# A nanobody against a Parcubacteria ribosomal subunit interface protein

The target, a ribosomal subunit interface protein from the Parcubacteria group, possibly a single domain of it: MDIRIKTTDYSMPLEVADYLDQRIAAVEKLLSDDAATARCEVEVGRAAGHSQQGDVWRAEFIVIREGERSVAVATGESVNAAIDLAKDEILQQLRKNKGRNQTLAKRLGGRFKKWTRLGE

The starting nanobody: QVQLQESGGGLVQPGGSLRLSCAASGSISGLSILGWYRQAPGKQRELVAAITSSGRRIYADSVKGRFTISRDNAKNTVYLQMNSLKPEDTAVYYCTAYDNVTFTSYWGQGTQVTVSS

Co-folded model of the target and the binder:
């Protein structure tokens, strides 16, 4: 999986970077076979100009695979809380899209597998 | 306990290159993440680059494409290759490590990098 991590006006502590790495690993595991061609972009930092009381941290996951783009954004009281919430949301979206994509692939694969073998 | 010692700092012209080394007194293979921070006068210490035990690399935006972090577990050494150096890269550079089993951070004493004509 192609992984890109960005911070904006935030000097990420190593313990946070380690925490984030474990959550990216969970995304990669969910993607399984699709991970080889997927891209995961993560941004972490303070929520600019949109802080609710106590929710001053923002995390964003973007997962791009097979022409599909999934985006999850969360805020939290701590950087790790924002990371966890964004990770849970991106995993939920990817699980939903995985079921949808498998259903579509089964319908198209049945027709195109036979046709695209070129001679069958 | 792990002790970290930086080397390779110095004076370099803009556009030049330096390679920082960080020697560890013990094995680095079990540490969850290793990194480099820098602190310029009057500024907060900032993360420059990090490398995880799985080999994932994290860079500050200001250094992406110019700096490369690497590790050599057999030599218990972490490296920072710094290319296309700019005056704004002038800082003290600190090697650091984090052990997520003991929740312990380790820091070197720092090495000065000065980018000036």
């Amino acid at each position: 999986m192609d992984i890109r991590i960005k911070t904006t006006d935030y000097s990420m502590p190593l313990e946070v970077a380690d925490y984030l790495d474990q959550r990216i690993a969970a995304v990669e595991k969910l993607l399984s076979d699709d991970a080889a061609t997927a891209r995961c972009e993560v941004e972490v930092g303070r929520a600019a100009g949109h802080s609710q009381q106590g929710d001053v941290w923002r995390a964003e996951f973007i997962v791009i695979r097979e022409g599909e783009r999934s985006v999850a954004v969360a805020t939290g009281e701590s950087v790790n809380a924002a990371i966890d919430l964004a990770k849970d949301e991106i995993l939920q979206q990817l699980r939903k899209n995985k079921g949808r994509n498998q259903t579509l692939a089964k319908r198209l694969g049945g027709r195109f597998k036979k046709w695209t073998r070129l001679g069958e | 306990q792990v002790q970290l010692q930086e080397s390779g700092g110095g004076l370099v012209q803009p556009g030049g290159s330096l390679r920082l080394s960080c020697a560890a007194s013990g094995s680095i293979s079990g540490l969850s993440i290793l990194g480099w921070y820098r602190q310029a006068p009057g500024k907060q210490r900032e993360l420059v680059a990090a490398i995880t035990s799985s080999g994932r690399r994290i860079y500050a935006d200001s250094v992406k494409g110019r700096f490369t972090i690497s590790r050599d577990n057999a030599k218990n050494t972490v490296y920072l290759q710094m290319n296309s150096l700019k005056p704004e890269d002038t800082a003290v550079y600190y090697c650091t490590a984090y052990d997520n089993v003991t929740f312990t951070s380790y820091w070197g004493q720092g090495t000065q990098v000065t980018v000036s004509s």

The site spans a target strand (I3 to T7), a loop (S11 to P13) and a helix (L14 to E28). Hydrophobic I3, I5, L14 and A17 lie near acidic E15, D18, D21 and E28. Numbering is sequential along each chain and follows no antibody scheme. All structures and binding outcomes here come from computation, with nothing measured.

## CDR2 and the acidic helix

In the presence of R56I and Y98E, predicted binding is greatly diminished, and the complex cannot be modelled reliably. The binder's R56, in CDR2, forms salt bridges with target D21 and E28 and rests against target I3, while Y98, in CDR3, covers target L14 and E15. Losing the positive charge and placing a carboxylate near target E15 could both hurt.

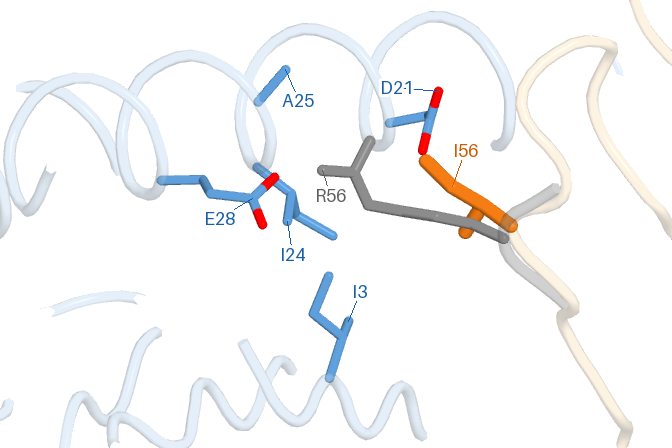
R56I overlaid on the earlier pose near target I3, D21 and E28, with the old side chain gray, the new one orange and target residues blue. Only one of the repeated predictions is pictured each time, with dashes for its possible hydrogen bonds; a bond that most other predictions lack is treated as absent in the text.

Computed for G35A with S105F: much weaker binding, with no dependable placement. The binder's G35 (CDR1) only grazes target L14, and S105 (CDR3) grazes target E15. Both side chains grow, so crowding is plausible.

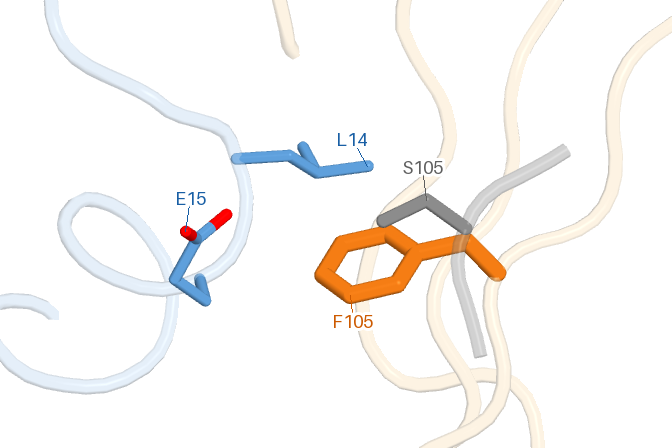
S105F beside target L14 and E15.

T52K with R56M is worth a look because it is predicted to impair binding despite making new salt bridges. In CDR2, the binder's T52 lies against target D21, and lysine there pairs with both D18 and D21. However, M56 merely brushes target D21, and binder I33 loses target A17. The relocated charge apparently cannot replace arginine's reach to target I3 and E28.

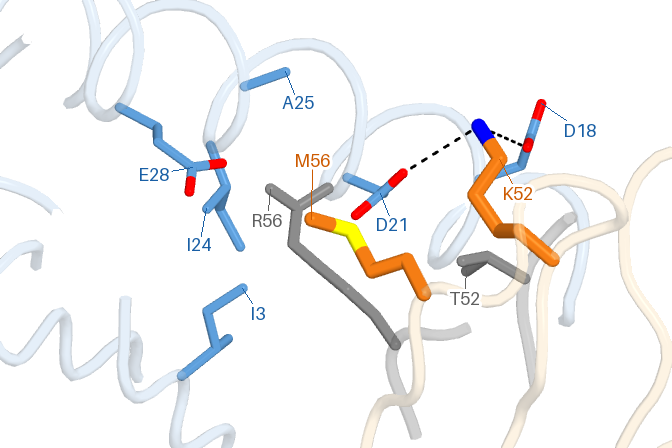
R56M and T52K with target I3, D18, D21 and E28.

Next to the best design so far, still the starting one, the G55R and F103R variant is predicted to bind about equally well. Neither binder position, in CDR2 and CDR3 respectively, engages the target consistently before or after. Positive charge seems to add little without a partner in reach.

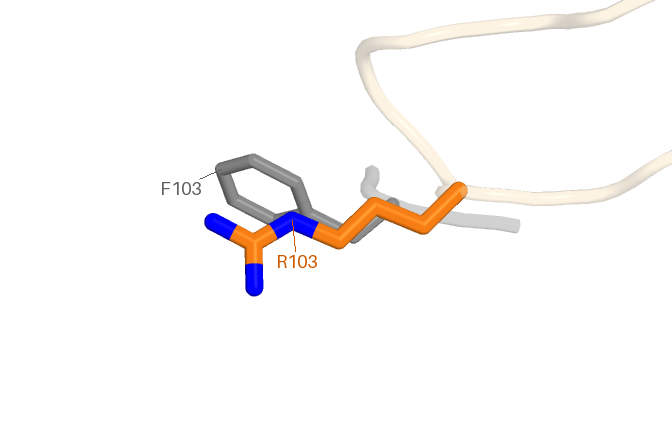
F103R, with no target residue close enough to draw.

Think of G35Y with R56Y as a large predicted downgrade, leaving the binding mode uncertain. One tyrosine adds a ring near target L14, where glycine takes almost no room. The other cannot form arginine's salt bridges to target D21 and E28.

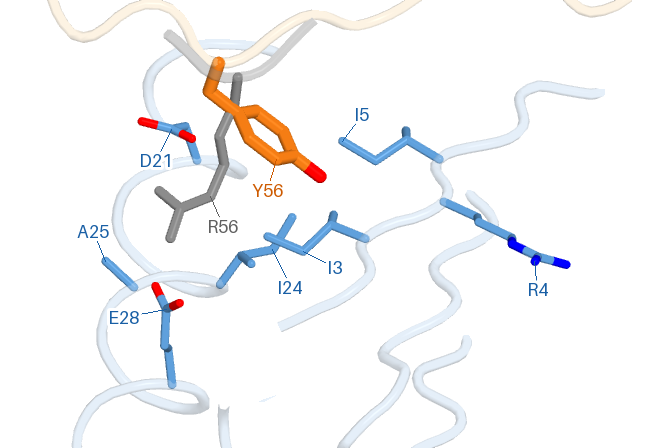
R56Y overlaid on the earlier pose near target I3, I5, D21 and E28.

The T52V and R56K variant is modelled to associate less readily than the best design so far. Valine still meets target D21, and lysine retains the contacts with target I3, D21 and E28, so the contacts do not explain the decline. Threonine's hydroxyl or arginine's broader hydrogen-bonding group may matter.

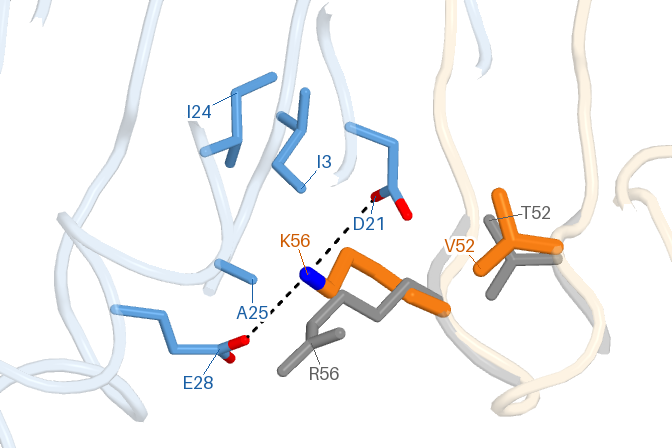
R56K and T52V near target I3, D21 and E28, with the old binder overlaid on the new pose.

## Around target L14 and D18

In the presence of I33D and I58V, predicted binding falls sharply, and no trustworthy pose emerges. The binder's I33 (CDR1) touches target L14, A17 and D18, so aspartate there risks repulsion from D18. Valine also shortens the CDR2 side chain that meets target I5.

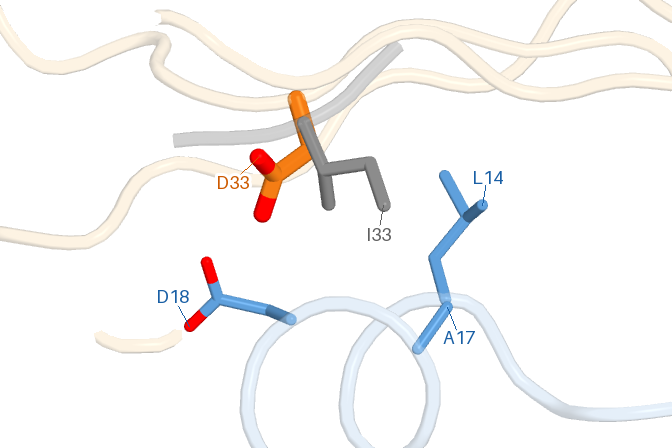
I33D overlaid on the earlier pose beside target L14, A17 and D18.

Computed for S32N with A50K: far weaker binding and an unresolved pose. The binder's S32 (CDR1) skims target D18, and A50 (CDR2) skims target L14. A long, charged lysine probably fits poorly against that leucine, although the asparagine may contribute.

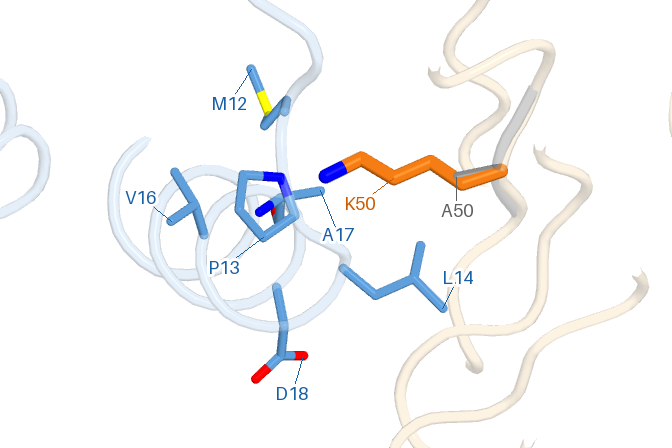
A50K overlaid on the earlier pose near target M12, P13, L14 and A17.

G35T with R56K deserves attention because it severely impairs predicted binding and leaves the placement in doubt. R56K preserves its salt bridges when paired with T52V, so suspicion falls on threonine, whose branched side chain may crowd target L14.

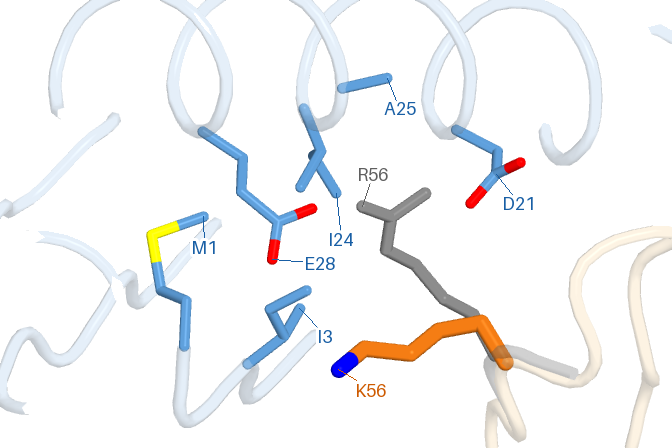
R56K overlaid on the earlier pose near target I3, D21 and E28.

Compared with the best design so far, the N100L and S105G variant is expected to bind about as well. These CDR3 substitutions give up N100's hydrogen bond to target D18 and a marginal contact with target E15. Binder I33 also loses target A17, and binder T96 loses target L14. New hydrogen bonds from binder T52 to target D21 and binder S53 to target D18 may compensate.

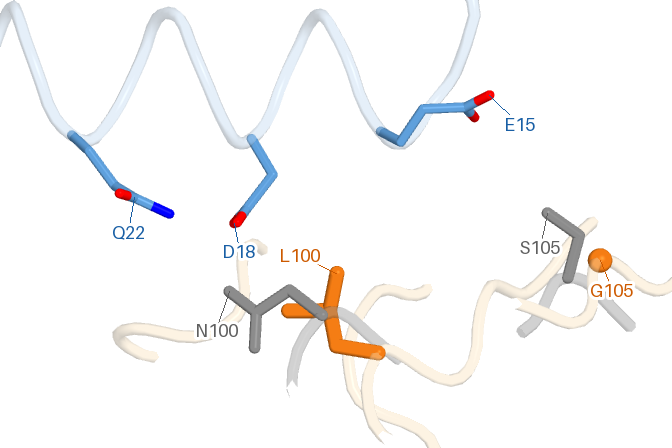
N100L and S105G with target E15, D18 and Q22.

## The target strand and the neighbouring hydrophobic patch

Think of R56L with I58P as a predicted downgrade, with an uncertain pose. Leucine cannot pair with target D21 or E28. Proline replaces the isoleucine against target I5 and may distort the binder's backbone.

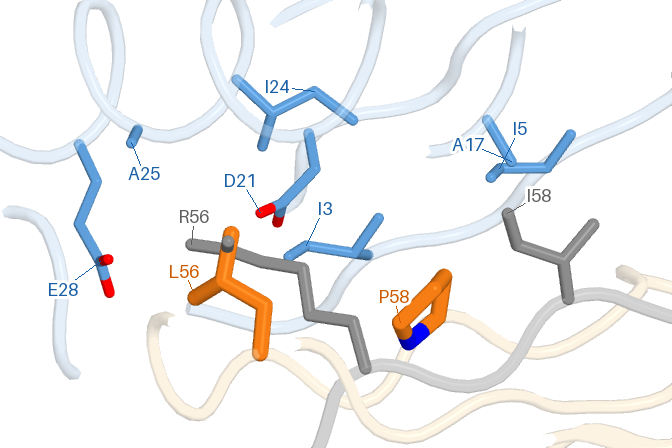
R56L and I58P with target I3, I5, D21 and E28.

The I58E and T96D variant is predicted to associate far less readily, without settling into a clear position. The binder's I58 and T96 (CDR3) lie against target I5 and L14, respectively. Burying carboxylates against those hydrophobic residues is probably costly.

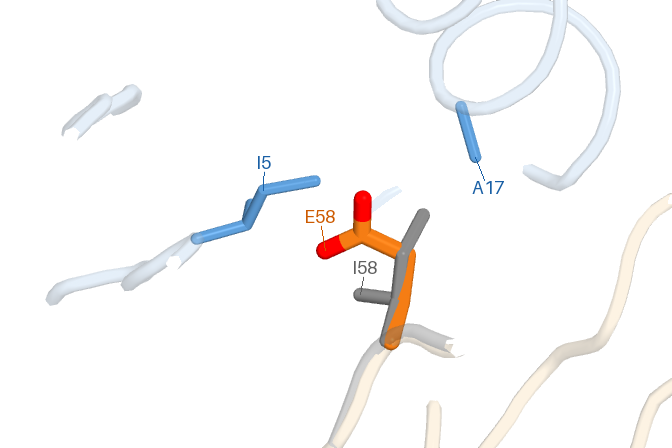
I58E overlaid on the earlier pose beside target I5 and A17.

With A50E and I58L present, computed binding is greatly diminished, and the arrangement is unreliable. Glutamate brings bulk and charge toward target L14, as lysine does at the same binder position. Leucine stays hydrophobic but presents a different shape to target I5.

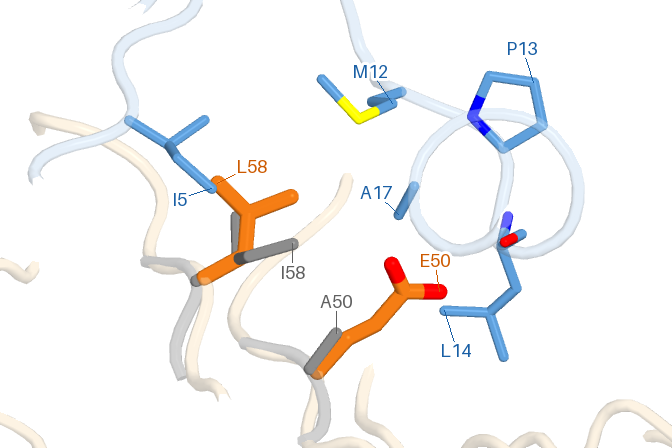
I58L and A50E overlaid on the earlier pose near target I5, L14 and A17.

Computed for L34M with G35Y: much weaker binding, with no convincing pose. Both original CDR1 residues make only glancing contact with target L14. Every variant that enlarges binder G35 fares very poorly, suggesting limited space, though none changes it alone.

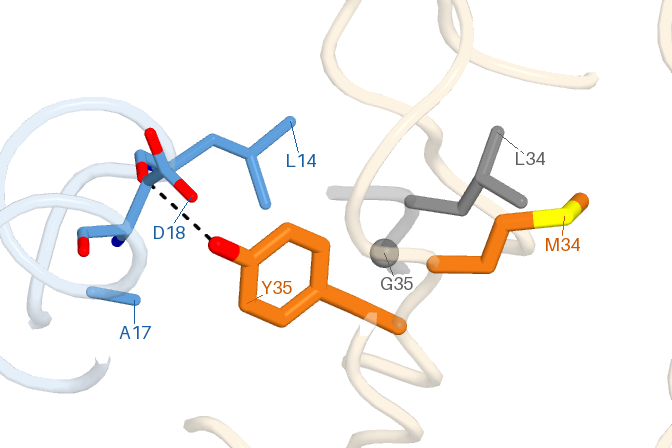
G35Y and L34M near target L14, A17 and D18.

T52I with I58D merits a look because it is predicted to weaken binding greatly, leaving the pose undetermined. The pair puts a hydrophobic group beside target D21 and a charge beside target I5, both plausible mismatches.

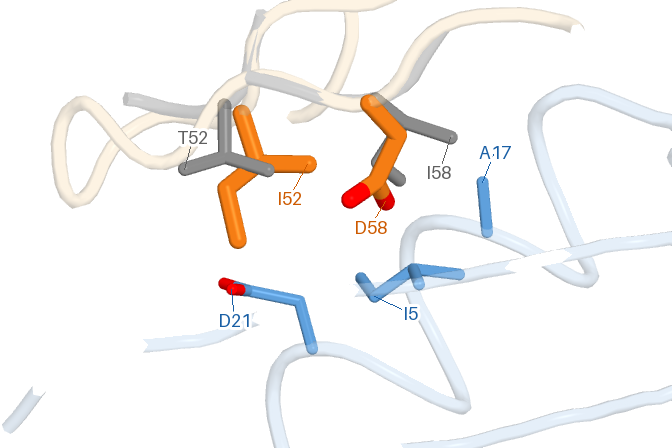
I58D and T52I overlaid on the earlier pose near target I5, A17 and D21.

Against the best design so far, the I58T and Y98D variant is predicted to bind far worse and cannot be placed with confidence. Threonine offers target I5 less hydrophobic surface. Aspartate removes the ring over target L14 and, like glutamate at this position, may repel target E15.

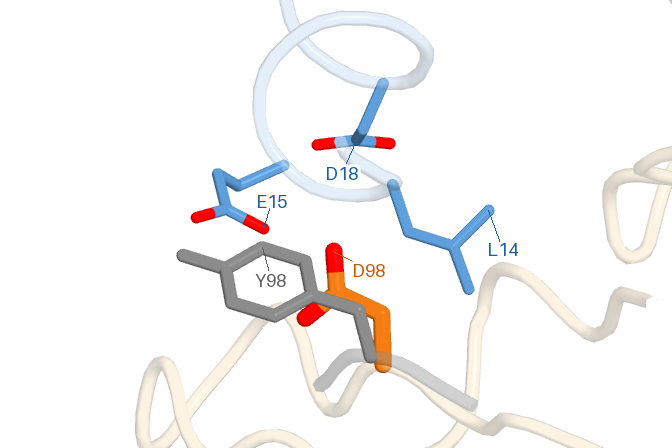
Y98D overlaid on the earlier pose beside target L14, E15 and D18.

## CDR1 and CDR2 along the helix

Think of I33S with R57T as a predicted upgrade, and both substitutions carry forward. Serine keeps the contact with target L14 but gives up A17 and D18. Binder position 57, in CDR2, has no lasting target contact either way. Hydrogen bonds appear from binder S32 to target D18 and from binder T52 and S54 to target D21, while binder R45 loses its backbone bond to target S11. A small, uncharged residue at 33 may let the loops settle closer, though neither substitution is tested alone.

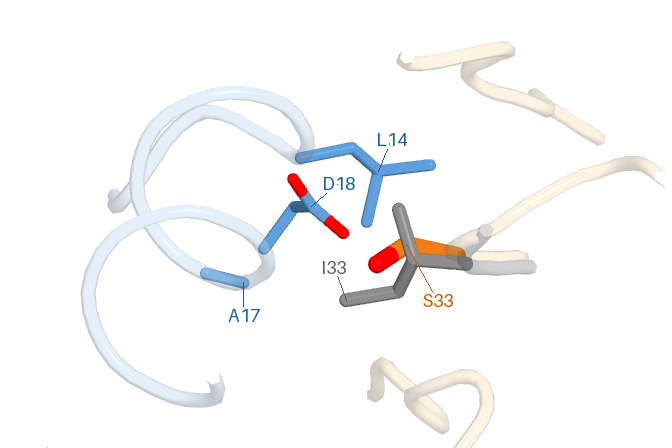
I33S beside target L14, A17 and D18.

The S32G and S54R variant is modelled to associate more readily still, and becomes the best design so far. Glycine forfeits the hydrogen bond to target D18. Arginine, in CDR2, turns a hydrogen bond with target D21 into a salt bridge and lies along target D21 and A25. Binder S33 and R56 gain hydrogen bonds to the backbone of target D18 and D21, respectively. The well-placed charge probably helps, but glycine may share the credit.

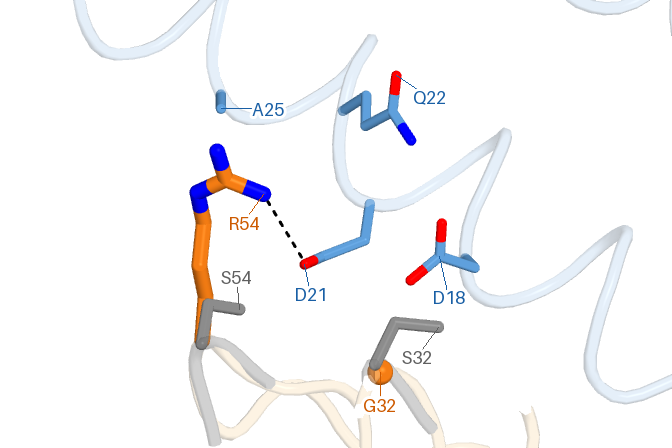
S54R and S32G with target D18, D21, Q22 and A25.

In the presence of L34M and R56G, predicted binding is diminished. Methionine grazes target L14 just as leucine does. Glycine gives up arginine's bonds to target D21 and E28 and its packing against I3 and I24, only brushing the strand. Binder R54 picks up target E28, and T57 forms a backbone hydrogen bond with target I5. However, framework Y37 loses target L14 and framework L47 loses target S11. The missing arginine is the likelier cause.

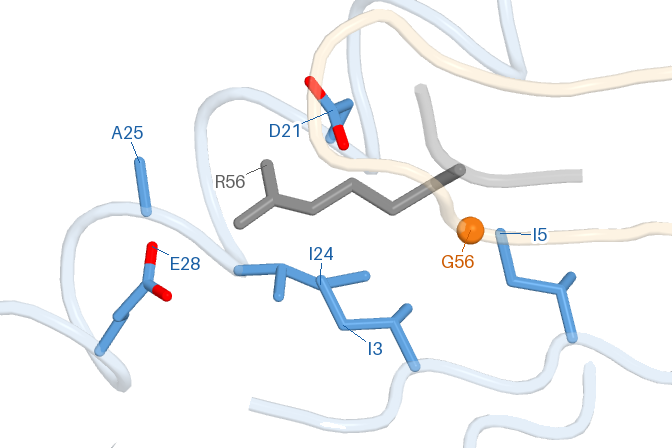
R56G with target I3, I5, D21, I24 and E28.

## The interface as a whole

The best design overall carries S32G, I33S, S54R and R57T. It has a confidently modelled interface and is predicted to bind far better than the start.

Its sequence: QVQLQESGGGLVQPGGSLRLSCAASGSISGLGSLGWYRQAPGKQRELVAAITSRGRTIYADSVKGRFTISRDNAKNTVYLQMNSLKPEDTAVYYCTAYDNVTFTSYWGQGTQVTVSS

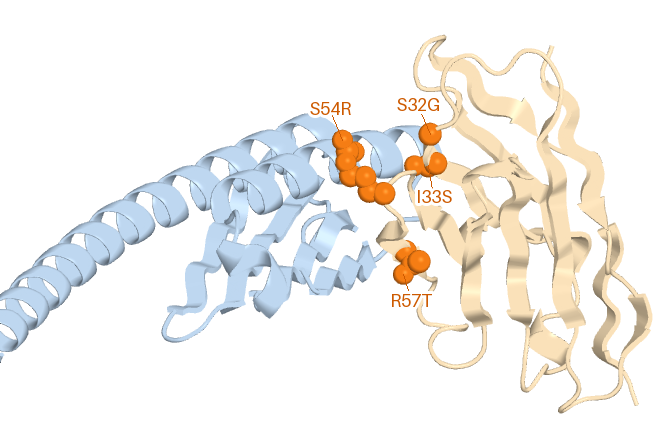
The final complex, with the target pale blue, the binder pale orange and side chains that differ from the start as orange spheres.

On the acidic helix, the predictions favor arginines at binder positions 54 and 56, both pairing with target D21. R56 also reaches target E28, I3 and I24, and every variant replacing it fares worse, even with lysine. Small polar residues suit the nearby positions, with binder S33 bonding to the backbone of target D18 and T52 to target D21. Binder N100 also bonds to target D18 but seems more replaceable.

On the hydrophobic patch, they favor binder I58 against target I5 and A17, and tyrosines at 37 and 98 around target L14. The binder's framework holds the target loop, with Y37 bonding to the backbone of M12 and L14, and L47 meeting S11.

They disfavor enlarging binder G35, adding bulky charged residues at 50, and placing acids at 33, 58, 96 or 98. Positive charge away from the target shows no predicted benefit. Because every variant pairs two substitutions, these preferences for individual positions remain inferences.